The target is an Rrf2 family transcriptional regulator from Bacteroidota, or possibly one domain of it. Proteins of this family typically bind DNA through a winged helix-turn-helix fold.

Target sequence: MLSNTCKYAIRALIYLGRFSDGKGTKIGIKKISSELDIPTPFLGKILQNLVKQKVLVSTKGPNGGFGLGKPKDEISLYDIVSIIDGEDFFKNCLISMEPCSTHHEQGQPCPVHKSFSEVREKLYKFYCETTLATVIDDMEGHEDLIKM

The starting design is a 94-residue minibinder: MSEEERKVKAITKKIRKILRKMEKVYNKLKDDKLLKFQPASIKQMLDLFEEVLEDGAEKHDYASLQSLYNFMQDNYPKMKALLKRAEARRRANQ

Predicted structure:
Amino acid sequence: MLSNTCKYAIRALIYLGRFSDGKGTKIGIKKISSELDIPTPFLGKILQNLVKQKVLVSTKGPNGGFGLGKPKDEISLYDIVSIIDGEDFFKNCLISMEPCSTHHEQGQPCPVHKSFSEVREKLYKFYCETTLATVIDDMEGHEDLIKM
Amino acid sequence: MSEEERKVKAITKKIRKILRKMEKVYNKLKDDKLLKFQPASIKQMLDLFEEVLEDGAEKHDYASLQSLYNFMQDNYPKMKALLKRAEARRRANQ
């Protein structure tokens, strides 16, 4: 399950990917905040983390703003989730707080390991193969979803 | 002190108060073995709220901080409901 912070980050990236693709267009934080109904101070912290990780770029000043730091087809959902929620999101055992590999070393794999491993592999593949570009294309005509 | 500064000071106190309440709920959630990702996700959000407070009074105007406070007021009952469900589930498993 994605964190709320990660959901806000994805919603901001979708908006920016639709309207600031490439290096020429940047969008001010107040406009992003207003379109997505996310408080400016909170959104600012999320976006600066993405700037630190080079997913976004920012420009200072009254005409400044945020834009994509990479092409939208080079930003995977895996990249976003890993930055915001960490890589452990994909490795945790369904039953325990530890990775399944830890249970395997102890000779007592989790009770649903085999069945859940197949689901986890499909989720991992989905997150790695789904890019911001894919999400934007699939959301065409469903723009209300990014205001959530 | 200007009117804007007075309003920022007042809303900052409200934000600190609700943040402390949210942290108390987080502390009760963080060790629940059936909640896998939700406590860590909540912690990240609370850390970002704390970072906003650490920016200082001049960084954010009153309207922005009031919007953050409203956002926190919307999220706090959701955290309490999560805790209530987690506690009820624990009792049902005894």

The site centers on the target's Pro39, Pro41 and Phe42, a nonpolar patch at the start of a helix, with Lys45 alongside and Ser3, Tyr8 and Ile84 also taking part. The binder meets it mainly with its second and third helices. All structures and binding effects described here are calculated, and none is measured. Each step mutates the working design, meaning the best binder so far, and is judged against it.

## Step 1: positions 36, 48, 49 and 71

The binder takes four mutations: Lys36 to His, Leu48 to Pro, Phe49 to Glu and Phe71 to Gln. Lys36, in a loop, only grazes the target's Ser96 and Met97. The other three all rest on target Phe42, with Leu48 also reaching Lys45, and Phe71 reaching Tyr8 and Pro39.

The variant is predicted to lose much of its affinity for the target, and it is dropped. No reliable bound structure emerges. Proline tends to break helices, and polar side chains are poor partners for Phe42, but the mutations cannot be judged separately.

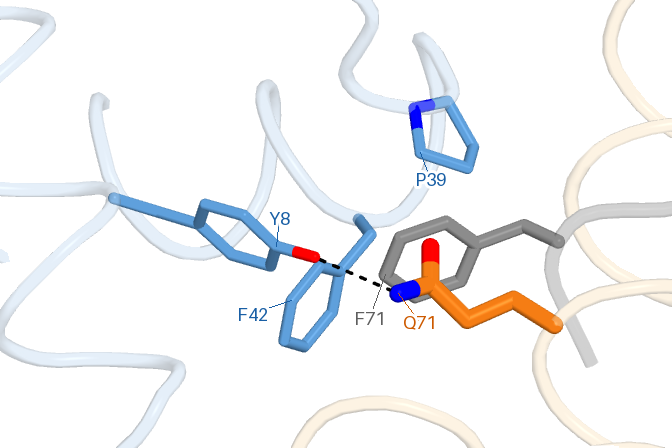
Binder Phe71 to Gln near target Tyr8, Pro39 and Phe42, with the old side chain in gray, the new one in orange and target residues in blue. Here and below, any dashes link polar atoms that lie close in one sampled model; some don't hold up in repeat predictions, and the text doesn't count them.

## Step 2: position 48

Binder Leu48, in the second helix, changes to Asn. The leucine lies against the target's Phe42 and Lys45.

The Asn48 variant is expected to bind far less avidly than the working design, which stays in place. The complex cannot be modelled with confidence. Asparagine is similar to leucine in size but is polar and less suited to helices, so it probably covers the aromatic ring poorly.

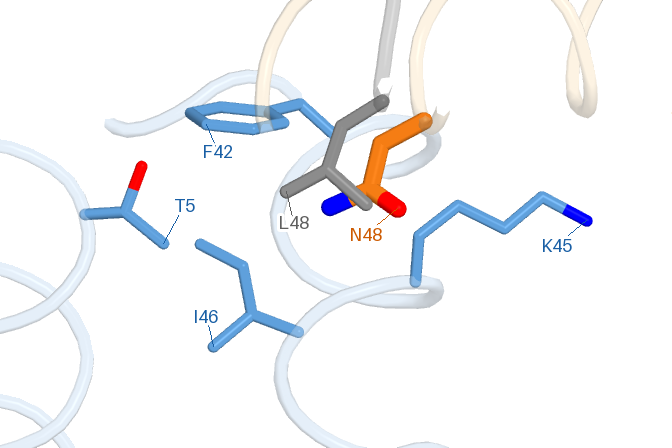
Binder Leu48 to Asn, with target Thr5, Phe42, Lys45 and Ile46.

## Step 3: position 67

Binder Ser67, in the third helix, changes to Gln. The serine makes only glancing contact with target Pro39.

Relative to the working design, this mutation seems to leave predicted complex formation about unaffected, and it is not kept. Gln67 leans on Pro39 and hydrogen bonds to the target's Ser33 and the backbone of Thr40, while binder Leu48 loses touch with target Lys45. Exposed hydrogen bonds often do little more than replace bonds to water, which may apply here.

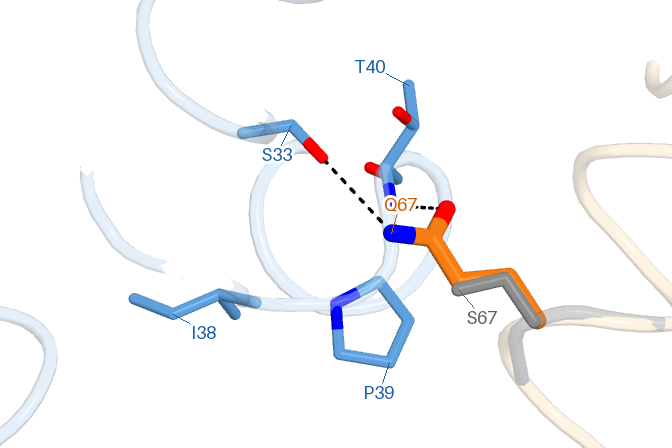
Binder Ser67 to Gln, with target Ser33, Ile38, Pro39 and Thr40.

## Step 4: position 67

Binder Ser67, at the edge of target Pro39, now changes to His.

The His67 variant is predicted to gain affinity, and it becomes the working design. The histidine hydrogen bonds to target Asp37 and lies along the loop formed by Asp37, Ile38 and Pro39. Binder Ser64 gains a hydrogen bond to target Thr40, and binder Leu48 again leaves target Lys45. A flat, polar ring probably suits this loop because it covers more surface than serine and is less flexible than glutamine.

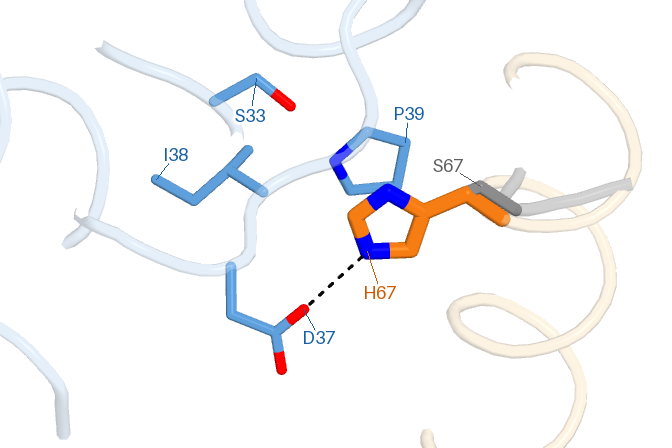
Binder Ser67 to His, with target Ser33, Asp37, Ile38 and Pro39.

## Step 5: position 48

Binder Leu48 changes to Asn, this time with His67 present. Here the leucine's partner is target Phe42.

The variant is expected to bind much less avidly than the working design and is set aside. Asn48 touches the target's Phe42 and Lys45, while binder Phe37 loses a contact with target Met1. Proximity alone does not explain the result; the likely cost is holding a polar amide against a nonpolar ring.

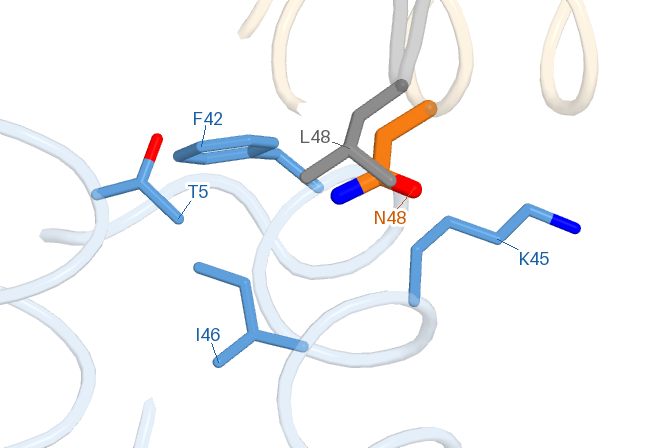
Binder Leu48 to Asn in the His67 design, with target Thr5, Phe42, Lys45 and Ile46.

## Step 6: positions 44, 45, 68 and 71

The binder mutations are Gln44 to Arg, Met45 to Arg, Leu68 to Ile and Phe71 to Leu. Gln44 touches the target's Thr5 and Ile84 and hydrogen bonds to the Ile84 backbone. Met45 sits on target Phe42, Leu68 on Pro39, and Phe71 on Tyr8, Pro39 and Phe42.

Together these seem to strongly disfavor complex formation in the prediction, so none is kept. No dependable binding pose is found. Placing charge beside Phe42 while reshaping the nonpolar contacts may be responsible, though no mutation is isolated.

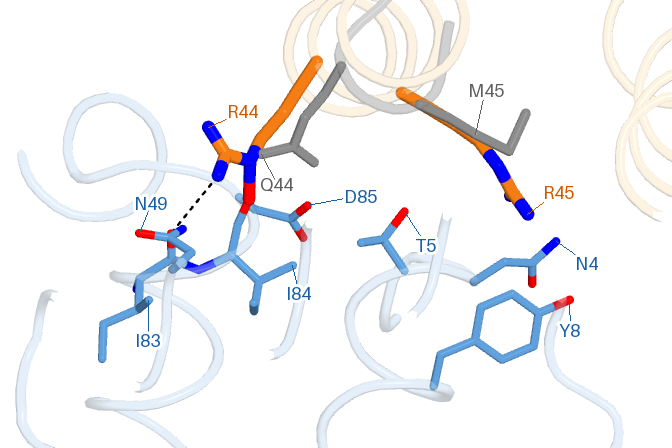
Binder Gln44 to Arg and Met45 to Arg, with target residues including Asn4, Thr5, Tyr8, Ile84 and Asp85.

## Step 7: positions 52, 57, 64 and 67

Binder Val52 changes to Ile, Ala57 to Val, Ser64 to Ala and His67 to Gln. Val52 meets the target's Pro41 and Lys45, and Ala57 has no lasting target contact. Ser64 hydrogen bonds to target Thr40 and touches Pro41, while His67 lines the target loop from Asp37 to Pro39.

A large loss of affinity is predicted, and the working design stands. The variant's placement on the target is uncertain. Giving up His67 plausibly contributes, but Gln67 did as well as serine in step 3, so the other mutations probably share the cost.

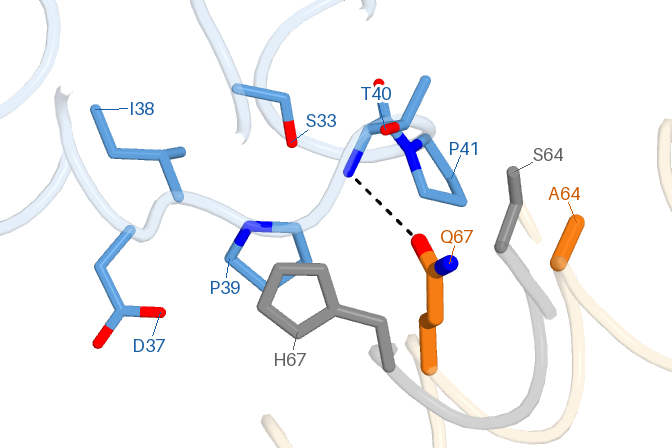
Binder His67 to Gln and Ser64 to Ala, with target Ser33 and the stretch from Asp37 to Pro41.

## Step 8: position 41

Binder Ser41, in the second helix, changes to Asp. The serine rests against target Ser3.

The Asp41 variant is expected to bind about as well as the working design and is not adopted. Asp41 stays on Ser3 and hydrogen bonds to the backbone of target Asn4, a natural role for a carboxylate near the start of a helix. Elsewhere, binder Asp61 forms a salt bridge with target Lys30, but binder Phe37 leaves target Phe89 and binder Gln44 stops packing on target Ile84. Gains and losses may cancel.

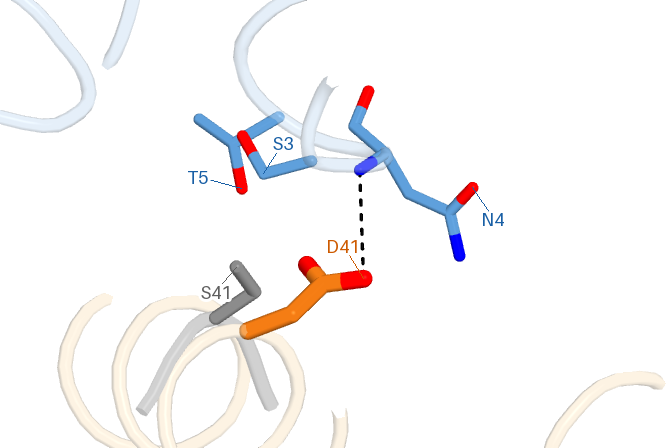
Binder Ser41 to Asp, with target Ser3, Asn4 and Thr5.

## Step 9: positions 34, 37, 52 and 71

The binder takes Leu34 to Arg, Phe37 to Met, Val52 to Leu and Phe71 to Leu. Leu34 brushes target Met97, and Phe37 touches target Met1 and Phe89. Val52 lies on the target's Pro41 and Lys45, and Phe71 on its Tyr8, Pro39 and Phe42.

As modelled, the set strongly disfavors complex formation, and it is discarded. Arg34 pairs with target Glu98, Met37 meets target Asp88, Phe89 and Asn92, Leu52 retains only Pro41, and Leu71 keeps the same partners. Binder Glu51 also gains a salt bridge to target Lys45, and binder Asn75 a hydrogen bond to target Asn4. These contacts do not account for the loss, although poorer central packing could outweigh polar additions.

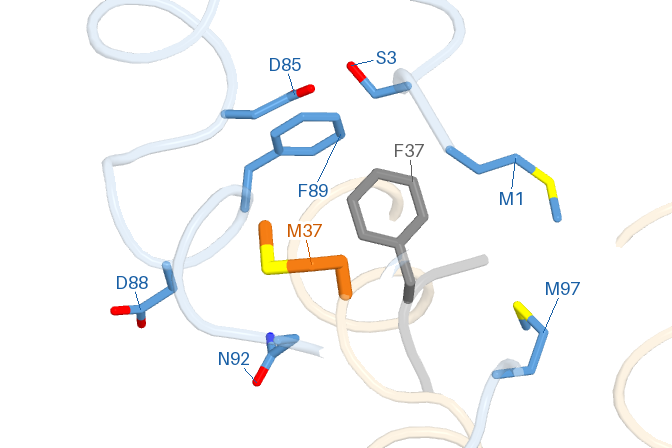
Binder Phe37 to Met, with target residues including Met1, Asp88, Phe89 and Asn92.

## Step 10: position 64

Binder Ser64, in the third helix, changes to Asp. The serine hydrogen bonds to target Thr40 and touches Pro41.

The Asp64 variant is predicted to keep roughly the affinity of the working design, which is retained. Asp64 stays on Pro41 and trades the hydrogen bond for a salt bridge with target Lys30. Binder Asp61 also pairs with that lysine, and binder Phe37 picks up target Asp85. In this setting the exchange appears about even.

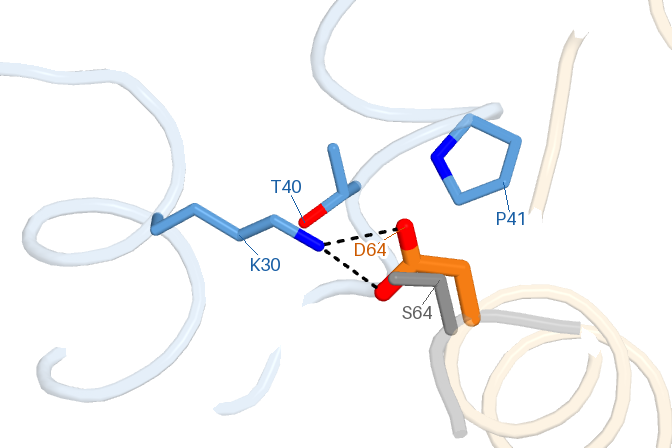
Binder Ser64 to Asp, with target Lys30, Thr40 and Pro41.

## Step 11: positions 34, 36, 49 and 52

Binder Leu34 changes to Ile, Lys36 to Glu, Phe49 to Thr and Val52 to Gln. Leu34 and Lys36 skim target Met97, and Lys36 also skims Glu98. Phe49 contacts target Phe42, and Val52 contacts target Pro41 and Lys45.

This variant is expected to bind far less avidly than the working design and goes no further. It yields no trustworthy complex. Polar replacements at 49 and 52 are plausible causes, since both face the nonpolar patch, but neither is tested alone.

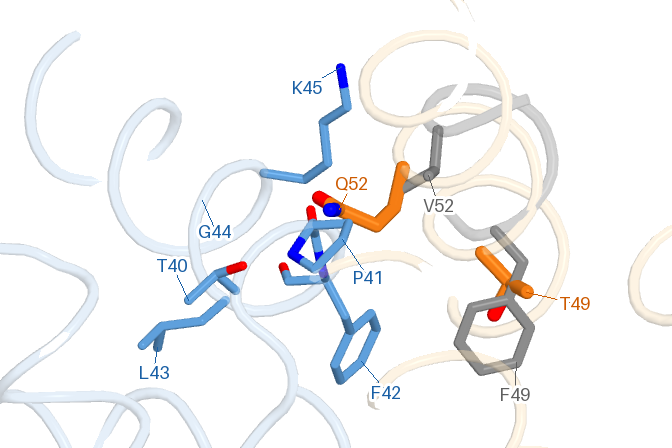
Binder Val52 to Gln and Phe49 to Thr, overlaid on the earlier design's pose, with target Thr40 through Lys45.

## Step 12: positions 37, 41, 49 and 64

The binder mutations are Phe37 to Tyr, Ser41 to Asp, Phe49 to Leu and Ser64 to Asp. Phe37 touches the target's Met1 and Phe89, Ser41 its Ser3, and Phe49 its Phe42. Ser64 hydrogen bonds to target Thr40 and rests on Pro41.

Relative to the working design, the combination seems to favor predicted complex formation, and all four mutations are carried forward. Tyr37 has no persistent target contact, while Leu49 still covers Phe42. Asp41 packs against target Ser3 and Asn4 and hydrogen bonds to the Asn4 side chain and backbone. Asp64 touches Thr40 and Pro41 and, with binder Asp61, pairs with target Lys30. Binder Gln44 gains hydrogen bonds to target Ser3 and Asp85 but stops packing on Ile84.

Each aspartate was neutral alone, so the benefit may come from their combination, from Tyr37 or Leu49, or from all of them together.

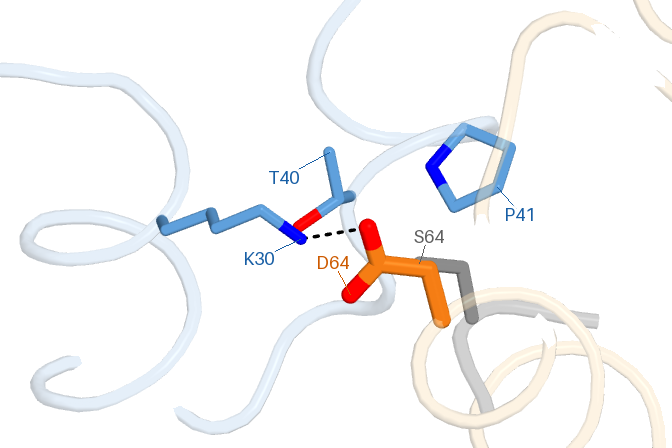
Binder Ser64 to Asp within the combined variant, with target Lys30, Thr40 and Pro41.

## Step 13: position 44

Binder Gln44 changes to Ile. The glutamine packs on target Thr5 and hydrogen bonds to Ser3, Thr5, Asp85 and the Ile84 backbone.

The Ile44 variant is predicted to hold about the same affinity, so Gln44 stays. Isoleucine keeps only the packing on Thr5, and binder Leu48 regains target Lys45. The hydrogen bonds apparently add little net benefit, or nonpolar contact makes up for them.

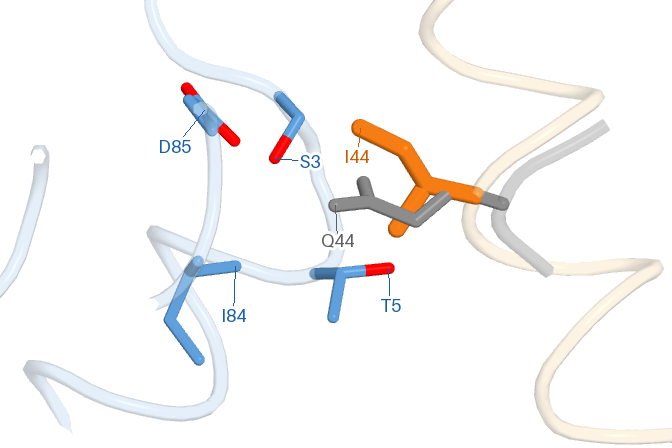
Binder Gln44 to Ile, with target Ser3, Thr5, Ile84 and Asp85.

## Step 14: positions 52, 61, 67 and 71

Binder Val52 changes to Phe, Asp61 to Gln, His67 to Ala and Phe71 to Tyr. On the target, Val52 touches Pro41 and Lys45, Asp61 pairs with Lys30, His67 lines Asp37 to Pro39, and Phe71 meets Tyr8, Pro39 and Phe42.

The variant is expected to bind much less avidly than the working design and is left behind. Its bound arrangement cannot be established. It removes a charge and the histidine ring while enlarging central side chains, and any of these could contribute.

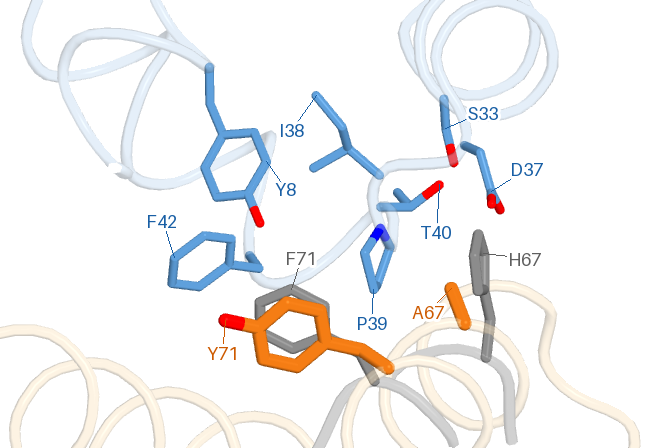
Binder His67 to Ala and Phe71 to Tyr, superimposed on the earlier design's pose, with target residues including Tyr8, Asp37, Pro39 and Phe42.

## Step 15: position 48

Binder Leu48, still against target Phe42, changes to Asn in the design from step 12.

The mutation seems to disfavor complex formation in the model, though less severely than before, and Leu48 remains. Asn48 touches the target's Phe42 and Lys45, while binder Gln44 loses its packing and hydrogen bond with target Thr5. The same direction in three backgrounds suggests that this position needs a nonpolar side chain.

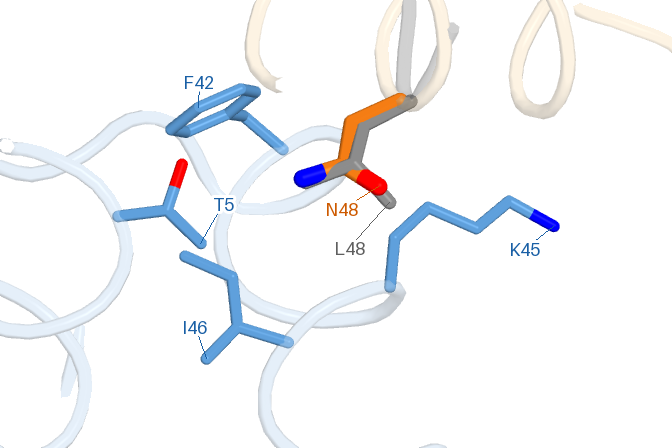
Binder Leu48 to Asn in the step 12 design, with target Thr5, Phe42, Lys45 and Ile46.

## Step 16: position 64

Binder Asp64 changes to Asn. The aspartate forms a salt bridge with target Lys30 and packs against Thr40 and Pro41.

The Asn64 variant is predicted to lose affinity and is not kept. The packing survives, but neither Asn64 nor binder Asp61 pairs with Lys30. Since the shape hardly changes, charge probably matters here. Serine matched aspartate in step 10, perhaps because its own hydrogen bond to Thr40 compensated.

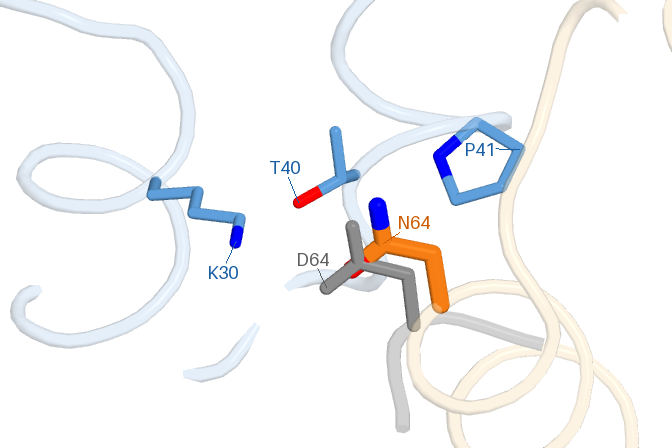
Binder Asp64 to Asn, with target Lys30, Thr40 and Pro41.

## Step 17: position 68

Binder Leu68, in the third helix, changes to Phe. The leucine sits against the target's Pro39 and Pro41.

The Phe68 variant is expected to bind far less avidly than the working design, so leucine stays. The ring touches the same prolines and also reaches target Phe42. The contacts give no clear reason for the decline, though a bulky, rigid ring may crowd the interface.

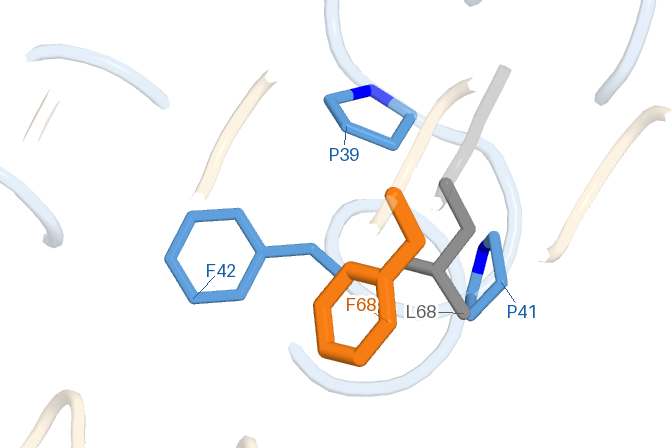
Binder Leu68 to Phe, with target Pro39, Pro41 and Phe42.

## What the target wants

The best design overall comes from step 12 and carries Phe37 to Tyr, Ser41 to Asp, Phe49 to Leu, Ser64 to Asp and Ser67 to His. Its interface is modelled with confidence, and it is predicted to bind far better than the starting design.

Final sequence: MSEEERKVKAITKKIRKILRKMEKVYNKLKDDKLLKYQPADIKQMLDLLEEVLEDGAEKHDYADLQHLYNFMQDNYPKMKALLKRAEARRRANQ

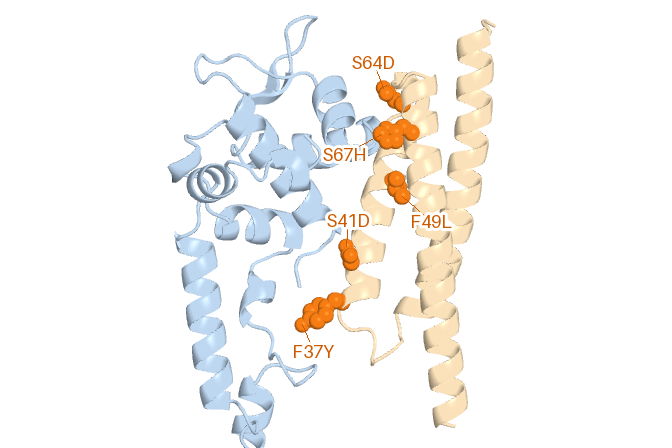
The whole final complex, with the target in pale blue, the binder in pale orange and side chains that differ from the start as orange spheres.

The predictions favor a well-fitted nonpolar center. Binder Met45, Leu48, Leu49 and Phe71 surround target Phe42, while binder Val52, Leu68 and Phe71 cover target Pro39 and Pro41. Single mutations support leucine at 48 and 68; the evidence for the others comes from their contacts and from combined mutations.

Around that center, the predictions favor histidine at binder position 67, against the target loop from Asp37 to Pro39. They also support acidic binder residues facing the target's lysines, with Asp61 and Asp64 at Lys30 and the untested Asp55 at Lys45. Binder Asp41 complements target Asn4, although neither it nor Asp64 helps when introduced alone. Binder position 44 accepts either glutamine or isoleucine.

The changes to avoid, by these predictions, are polar side chains against target Phe42, an aromatic ring at binder position 68, and neutralizing binder Asp64 to asparagine. Added contacts are no guarantee of better predicted binding, because each side chain must also suit the shape and chemistry of the surface it meets.